Q: The target is a YmgB/AriR family biofilm development regulator from Pantoea: MQQTLITSEYEMSAFLQAFDERYDDEKRVLSEAVVFLLARSGRASRKAILLYLIAELEGTQDVIRLNVLRSCLELVTRPADYTDN

The starting binder is an antibody Fv: VH: QVHLVQSGAEVKKPGASVKVSCKASGYISSLYEIHWVRQAPGQRLEWMGWIIPALDDTRYSQKFQDRVTITRDTSASTAYMELSSLRSEDTAVYYCALAEIIRFSVVISIWGQGTMVTVSS VL: DIVMTQSPDSLAVSLGERATINCKSSQNLFYSSTNKNLLAWYQQKPGQPPKLLFYWASTRYSGVPDRFSGSGSGTDFTLTISSLQAEDVAVYYCHQELSSPYTFGGGTKVEIK

Predicted complex (target, then binder):
Amino acid sequence: MQQTLITSEYEMSAFLQAFDERYDDEKRVLSEAVVFLLARSGRASRKAILLYLIAELEGTQDVIRLNVLRSCLELVTRPADYTDN
Amino acid sequence: QVHLVQSGAEVKKPGASVKVSCKASGYISSLYEIHWVRQAPGQRLEWMGWIIPALDDTRYSQKFQDRVTITRDTSASTAYMELSSLRSEDTAVYYCALAEIIRFSVVISIWGQGTMVTVSS
Amino acid sequence: DIVMTQSPDSLAVSLGERATINCKSSQNLFYSSTNKNLLAWYQQKPGQPPKLLFYWASTRYSGVPDRFSGSGSGTDFTLTISSLQAEDVAVYYCHQELSSPYTFGGGTKVEIK
């Protein structure tokens, strides 16, 4: 995964557009993470997004949300040239 | 359980600086904030700033930003708050507090025991 | 700064009776990104640090007795102790977490009548 640094809503939109439309639930979670980090820190790095997702994973008991969070982690850590069919 | 243990009470003269430590022990989430909040005798709680230790990211109350520095030592699970140019009005109990990330918001949940700082000539 | 105003400043309540504490913010505390009111309640006993009771105005923190309840939205919030116990004698603070600086109310001292 290439280095990600998001500092605006435009960059957030571009980040999310890199993921296939089948990942709507994951995109919603990633969008929420980036919005939180932008509001809190003024920026959302790949490291910050990963730490946020792990913290959410540690704090959730909902199996459906757990599965979405694990999928989000996979999406954020995959190689930059990865493609789904 | 997470516990926050602060350094001991301090007596300072006007114009000096004080550095208070806050050591976290127990299980801690991968992303959390350490907040610093003070309480002068008989007064309300007053927020001073926070640090995200994992990111070394800080935010200060505008009232204190010229005099306060919040730092961390991740290897020791410890945060520090340094307040410079002390005045008698800075006499207070200084708390560190852990803020948890709960569903897209930050909630101060666990507080240290407090550190009394007395500024007198 | 968001000004947090509590009423009353002090409250004397008989054991087993209801205690009601009000908090008013100078700005709406509703955070549209999460649909939550970013208000918390803390209990502080003499010589002790604050303890969290409620966050998001009405969400009970782990270990808080059922006799406590939090309610309200926007700018008006209420902490209620349905049946006051001796151990509930404390100062209660509301706290906003919407915008820096994250301000506290002036406190409400609850005593046994």

How does it sit on the target?

A: It meets a mostly helical surface, chiefly through its heavy chain (HC), with a little help from the light chain (LC). Numbering each chain sequentially, HC Tyr27 and Ser29 hydrogen-bond to target Glu58, and HC Glu33 forms a salt bridge with target Arg40. HC Leu31, Ile101, Phe104 and Val106 cover a patch around target Phe36, Leu51 and Tyr52. All structures and binding effects here are computed, not measured.

Q: Would HC S29R, S30T and R59E together make binding worse or better?

A: Far worse, by prediction. In the template, meaning the best design so far, HC Ser29 hydrogen-bonds to target Glu58, and HC Ser30 and Arg59 to the target's backbone. The variant has no reliable bound structure, so the cause is unclear.

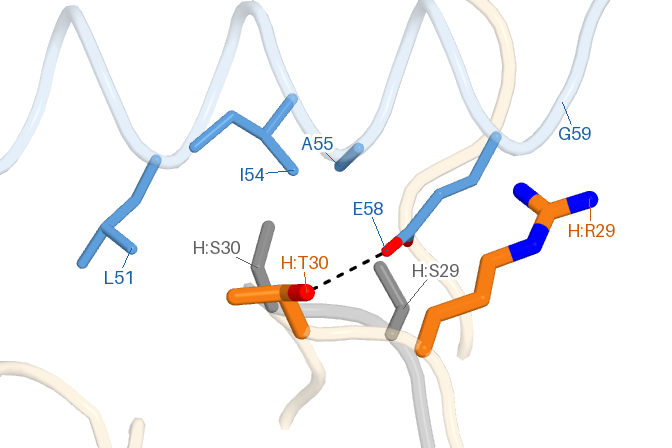
HC S30T and S29R near target Leu51, Ile54, Ala55 and Glu58, with old side chains gray, new ones orange and target residues blue. Throughout, dashed lines are the polar contacts of just the one model drawn; some don't hold up in repeat predictions, and the text doesn't count them.

Q: True or false: a variant with HC E33Q and V106E binds about as well as the template?

A: False; predicted binding is far worse, with no dependable placement. The mutations neutralize the salt-bridge partner of target Arg40 and put a charge where valine lay against target Phe36 and Arg40. Either could be costly.

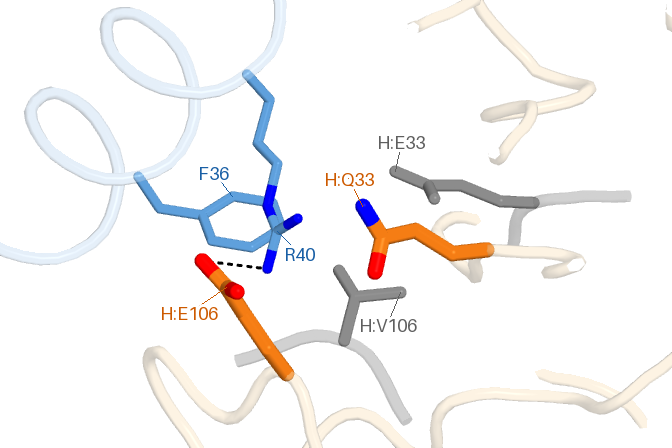
HC V106E and E33Q beside target Phe36 and Arg40.

Q: Is HC S30A with E100I worth pursuing?

A: Yes, it is predicted to bind better and becomes the template. HC Ala30 gives up serine's hydrogen bonds to the backbone of target Leu51 and Ala55, still touches Ile54, and bonds to Glu58 through its own backbone. HC Tyr27 also settles against that glutamate. HC position 100 has no lasting contact before or after, but neither mutation can be credited alone.

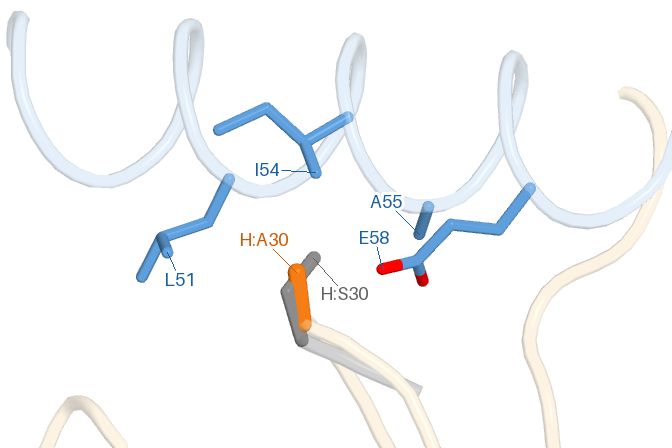
HC S30A among target Leu51, Ile54, Ala55 and Glu58.

Q: Following HC F104G, how does binding compare with the template?

A: It is computed to improve, and the mutation is kept. The CDR-H3 phenylalanine lay against target Glu32, Phe36 and Tyr52. Glycine loses that packing, retains a backbone hydrogen bond to Tyr52 and adds one to Glu32. A smaller, more flexible residue may let the loop fit more comfortably.

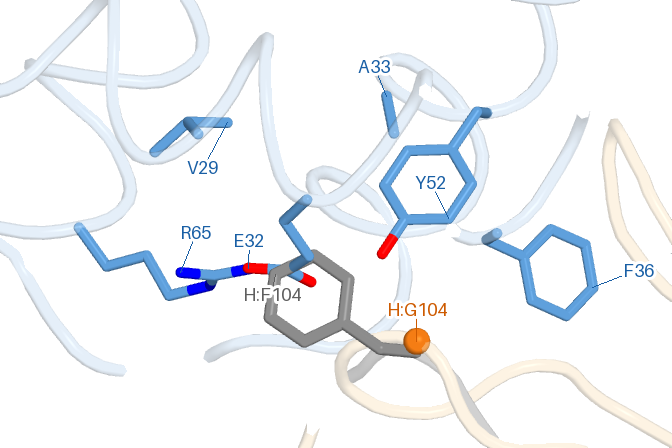
HC F104G near target Glu32, Phe36 and Tyr52.

Q: Would LC S33Y weaken or strengthen binding?

A: Neither, in the prediction, so the template stays. The CDR-L1 serine only grazes target Val35, while tyrosine rests against it, apparently adding too little to matter.

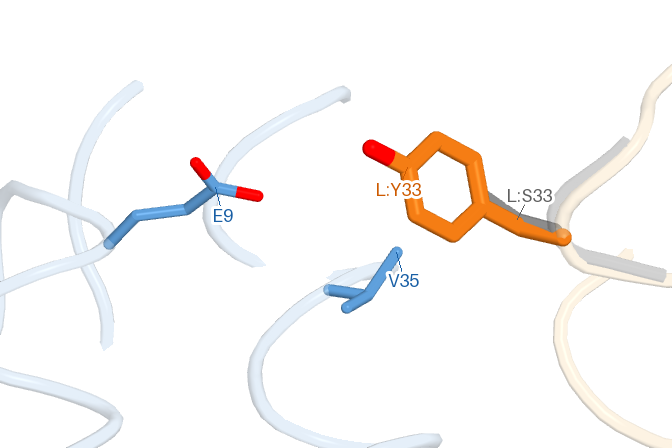
LC S33Y with target Glu9 and Val35.

Q: The LC Y102L variant and the template bind about equally: true or false?

A: True, as modelled, and the template is unchanged. The CDR-L3 tyrosine hydrogen-bonds to target Arg40, whereas leucine makes no stable contact. That bond seems dispensable, perhaps because the HC also holds this arginine.

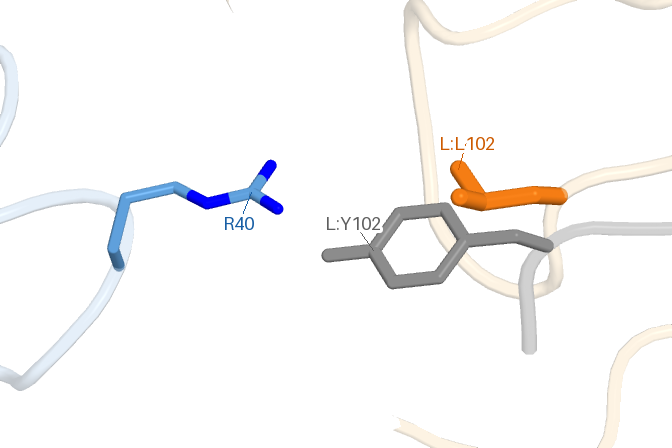
LC Y102L beside target Arg40.

Q: Does HC L31I with V106F merit pursuing?

A: No, it is expected to bind worse. HC Ile31 keeps leucine's contact with target Leu51 but loses Tyr52, while HC Phe106 touches the same residues as valine. The backbone bond of HC Gly104 also moves from target Tyr52 to Glu56. A looser hold on Tyr52 may be responsible, though either mutation could contribute.

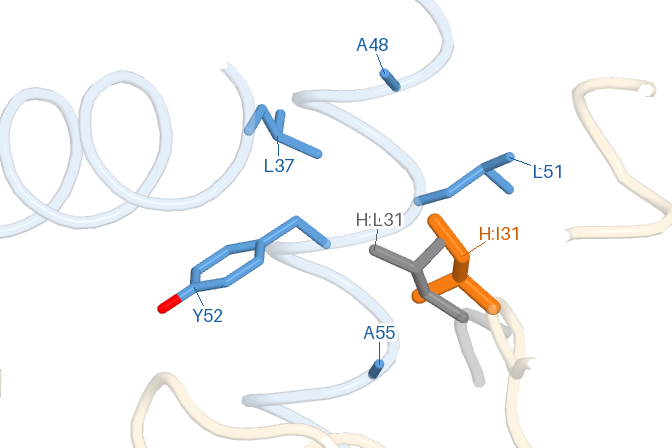
HC L31I near target Leu37, Ala48, Leu51 and Tyr52.

Q: How does the binder compare after HC A54F and R103W?

A: Its predicted binding is worse. HC Phe54 keeps the backbone bond to target Lys47 and gains nothing. HC Trp103 still lies against target Arg65 and removes a close pairing of positive charges, but loses a backbone bond to target Glu56. That loss, or the bulk of either ring, may outweigh the relief.

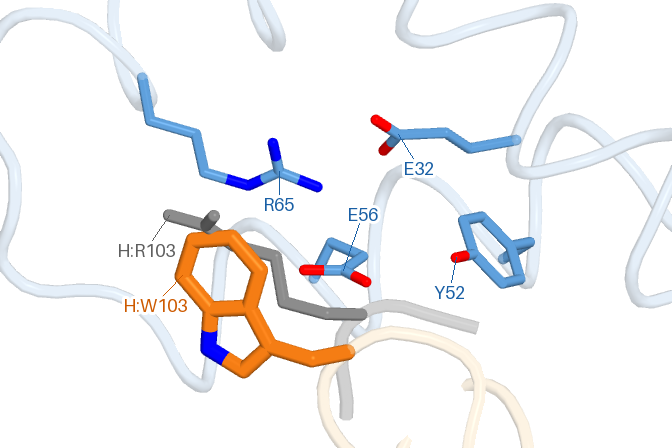
HC R103W near target Glu32, Tyr52, Glu56 and Arg65.

Q: Would combining HC A99G with LC S33Y and Y102L hurt or help?

A: It helps predicted binding, and all three enter the template. LC Tyr33 rests on target Val35 and now also hydrogen-bonds to Glu9. LC Leu102 gives up the bond to target Arg40, while HC Ile52 gains contact with that arginine. HC position 99 has no steady contact either way. Both LC mutations were neutral alone, so the gain may come from the glycine indirectly or from the combination.

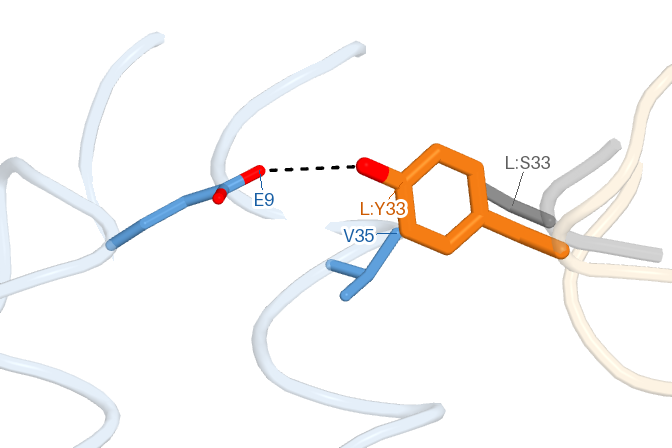
LC S33Y alongside target Glu9 and Val35.

Q: True or false: HC L31T with LC Y31F leaves binding about the same?

A: False; it is computed to be far worse, and no trustworthy complex emerges. Smaller, polar threonine may poorly replace leucine against target Leu51 and Tyr52. LC Tyr31 only brushes target Val35 and Ala39, but its mutation could share the blame.

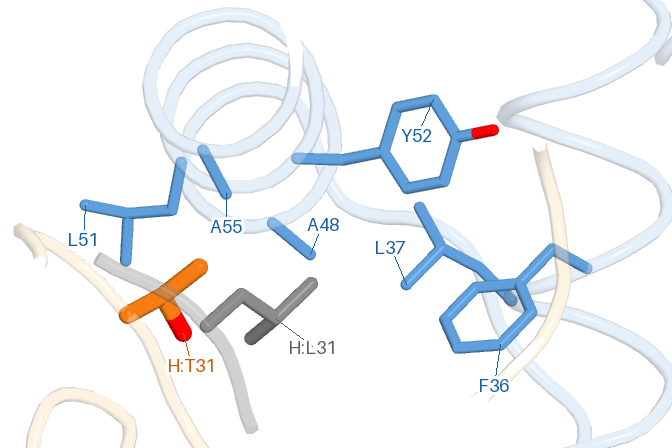
HC L31T near target Phe36, Leu51 and Tyr52.

Q: Is HC A30R with I101F worth taking further?

A: No, predicted binding is far worse, with the placement uncertain. In the template, HC Ala30 nestles against target Leu51, Ile54 and Ala55, and HC Ile101 against Phe36 and Tyr52. Larger side chains could crowd either site.

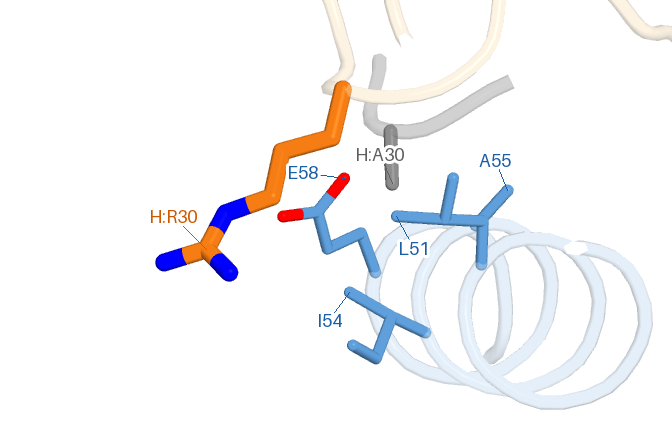
HC A30R among target Leu51, Ile54, Ala55 and Glu58.

Q: Following HC A54V and I101V, how does the binder fare?

A: It is expected to bind comparably, so the template stands. HC Val54 trades a backbone bond to target Lys47 for contact with Leu51. HC Val101 still meets target Phe36 and Tyr52, suggesting that a slightly shorter branched side chain suffices.

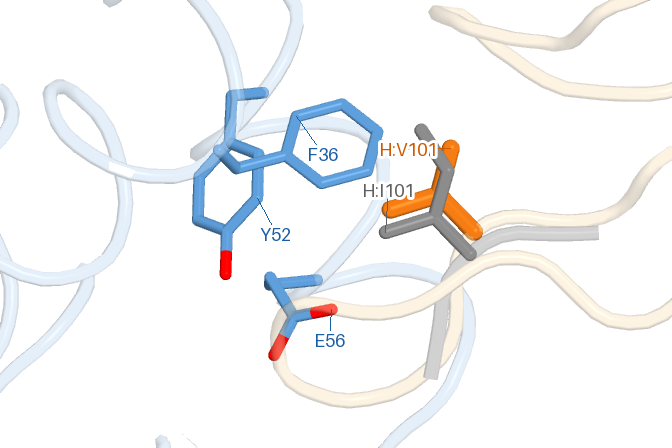
HC I101V beside target Phe36, Tyr52 and Glu56.

Q: Hypothetically, would HC L31W make binding worse or better?

A: Worse, as computed. Tryptophan keeps target Leu51 and reaches Phe36, Leu37 and Ala48, but loses Tyr52. Despite some gains nearby, HC Ala30 loses target Leu51 and Ala55, and HC Ile52 loses Arg40. The large ring seems to win its contacts by unsettling existing ones.

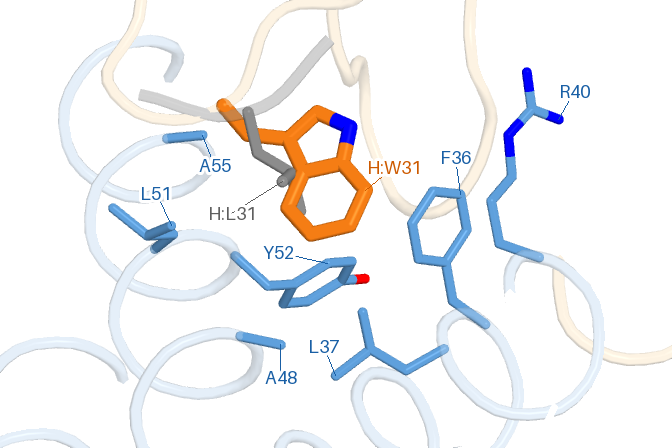
HC L31W among target Phe36, Leu37, Ala48, Leu51 and Tyr52.

Q: The HC E33I variant binds about as well as the template: true or false?

A: False; it is predicted to bind worse. Isoleucine cannot form the salt bridge and only skims target Phe36 and Arg40, and HC Ile52 loses its contact with that arginine too. This single mutation suggests that the charge pairing matters.

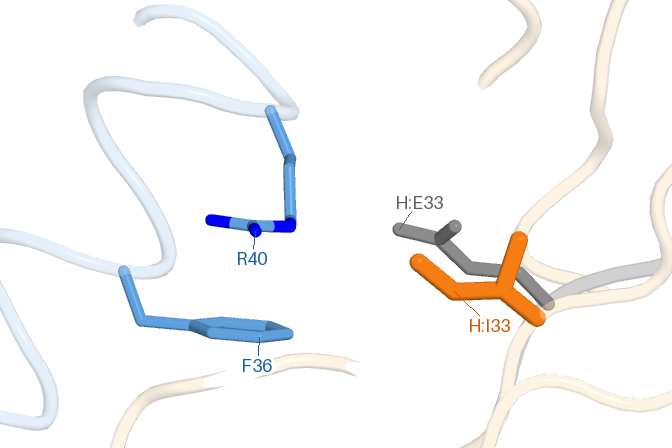
HC E33I beside target Phe36 and Arg40.

Q: Is HC Y27F with I101P worth pursuing?

A: No, modelled binding is worse. Lacking the hydroxyl, HC Phe27 loses both the hydrogen bond and the packing with target Glu58. HC Pro101 keeps target Phe36 but loses Tyr52, and may constrain the loop. Either change could explain the decline.

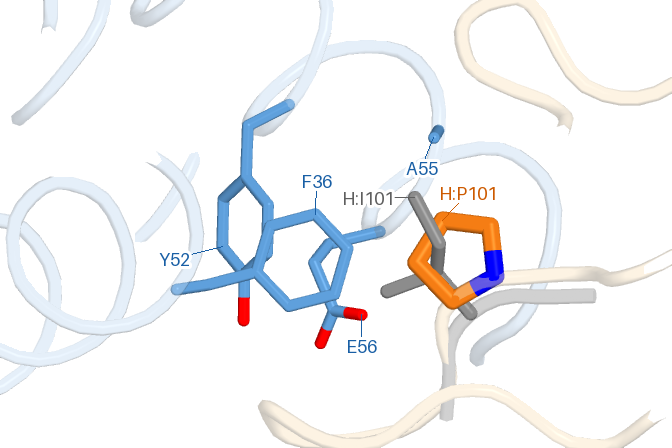
HC I101P near target Phe36, Tyr52, Ala55 and Glu56.

Q: After HC Y27M and L55F, how does binding compare?

A: It is predicted to be worse. HC Met27 loses tyrosine's hold on target Glu58. HC Phe55 extends leucine's contact with target Ala48 to Leu37 and Leu51, but HC Ala30 and Ile52 lose packing. The added hydrophobic contact apparently fails to compensate.

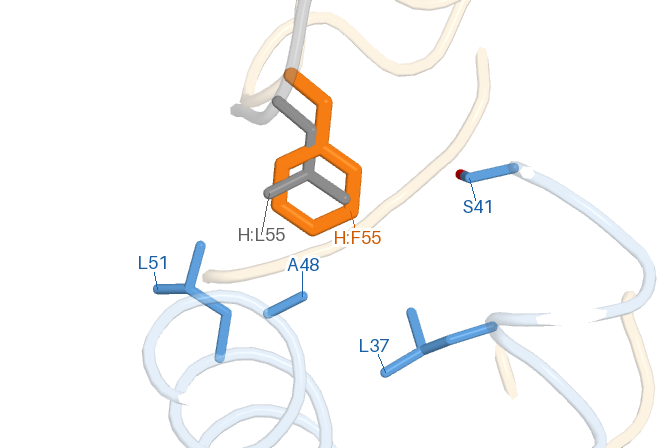
HC L55F near target Leu37, Ser41, Ala48 and Leu51.

Q: Would HC A30W weaken or strengthen binding?

A: It greatly weakens predicted binding. Alanine fits against target Leu51, Ile54 and Ala55, with a backbone bond to Glu58, whereas tryptophan holds no stable contact. There is probably no room for it against this helix.

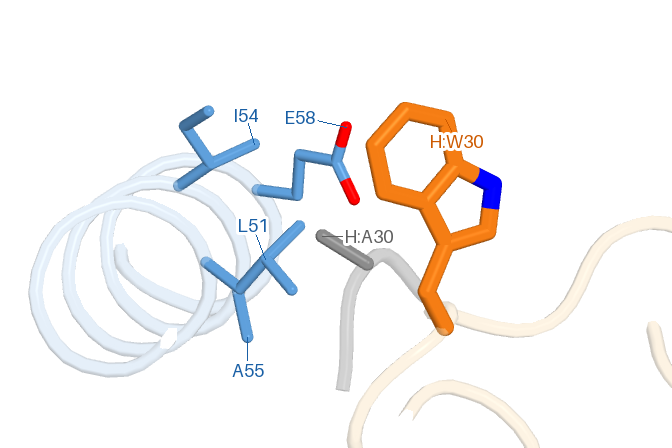
HC A30W with target Leu51, Ile54, Ala55 and Glu58.

Q: Which design is best overall?

A: The template carrying HC S30A, A99G, E100I and F104G with LC S33Y and Y102L. It has a confidently modelled interface and is predicted to bind far better than the start: VH: QVHLVQSGAEVKKPGASVKVSCKASGYISALYEIHWVRQAPGQRLEWMGWIIPALDDTRYSQKFQDRVTITRDTSASTAYMELSSLRSEDTAVYYCALGIIIRGSVVISIWGQGTMVTVSS VL: DIVMTQSPDSLAVSLGERATINCKSSQNLFYSYTNKNLLAWYQQKPGQPPKLLFYWASTRYSGVPDRFSGSGSGTDFTLTISSLQAEDVAVYYCHQELSSPLTFGGGTKVEIK

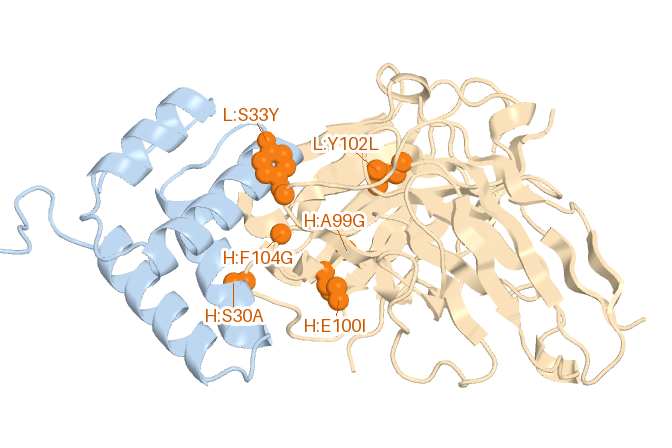
The whole final complex, with the target pale blue, the binder pale orange and side chains that differ from the start as orange spheres.

Q: What does this target want from a binder?

A: The predictions favor a close hydrophobic fit flanked by polar anchors. That means a small residue such as alanine at HC 30, leucine at HC 31 against target Leu51 and Tyr52, and modest branched side chains at HC 101 and 106 around target Phe36. At HC 104, glycine is preferred to phenylalanine.

The favored anchors are HC Glu33 for target Arg40 and HC Tyr27, alongside Ser29, for target Glu58. LC Tyr33 can reach target Glu9 and Val35, though it accompanies a predicted gain only in combination, while the bond from LC Tyr102 appears optional. The predictions argue against bulk at HC 30 or 31, removing the charge at HC 33, and changes that let go of target Tyr52 or Glu58.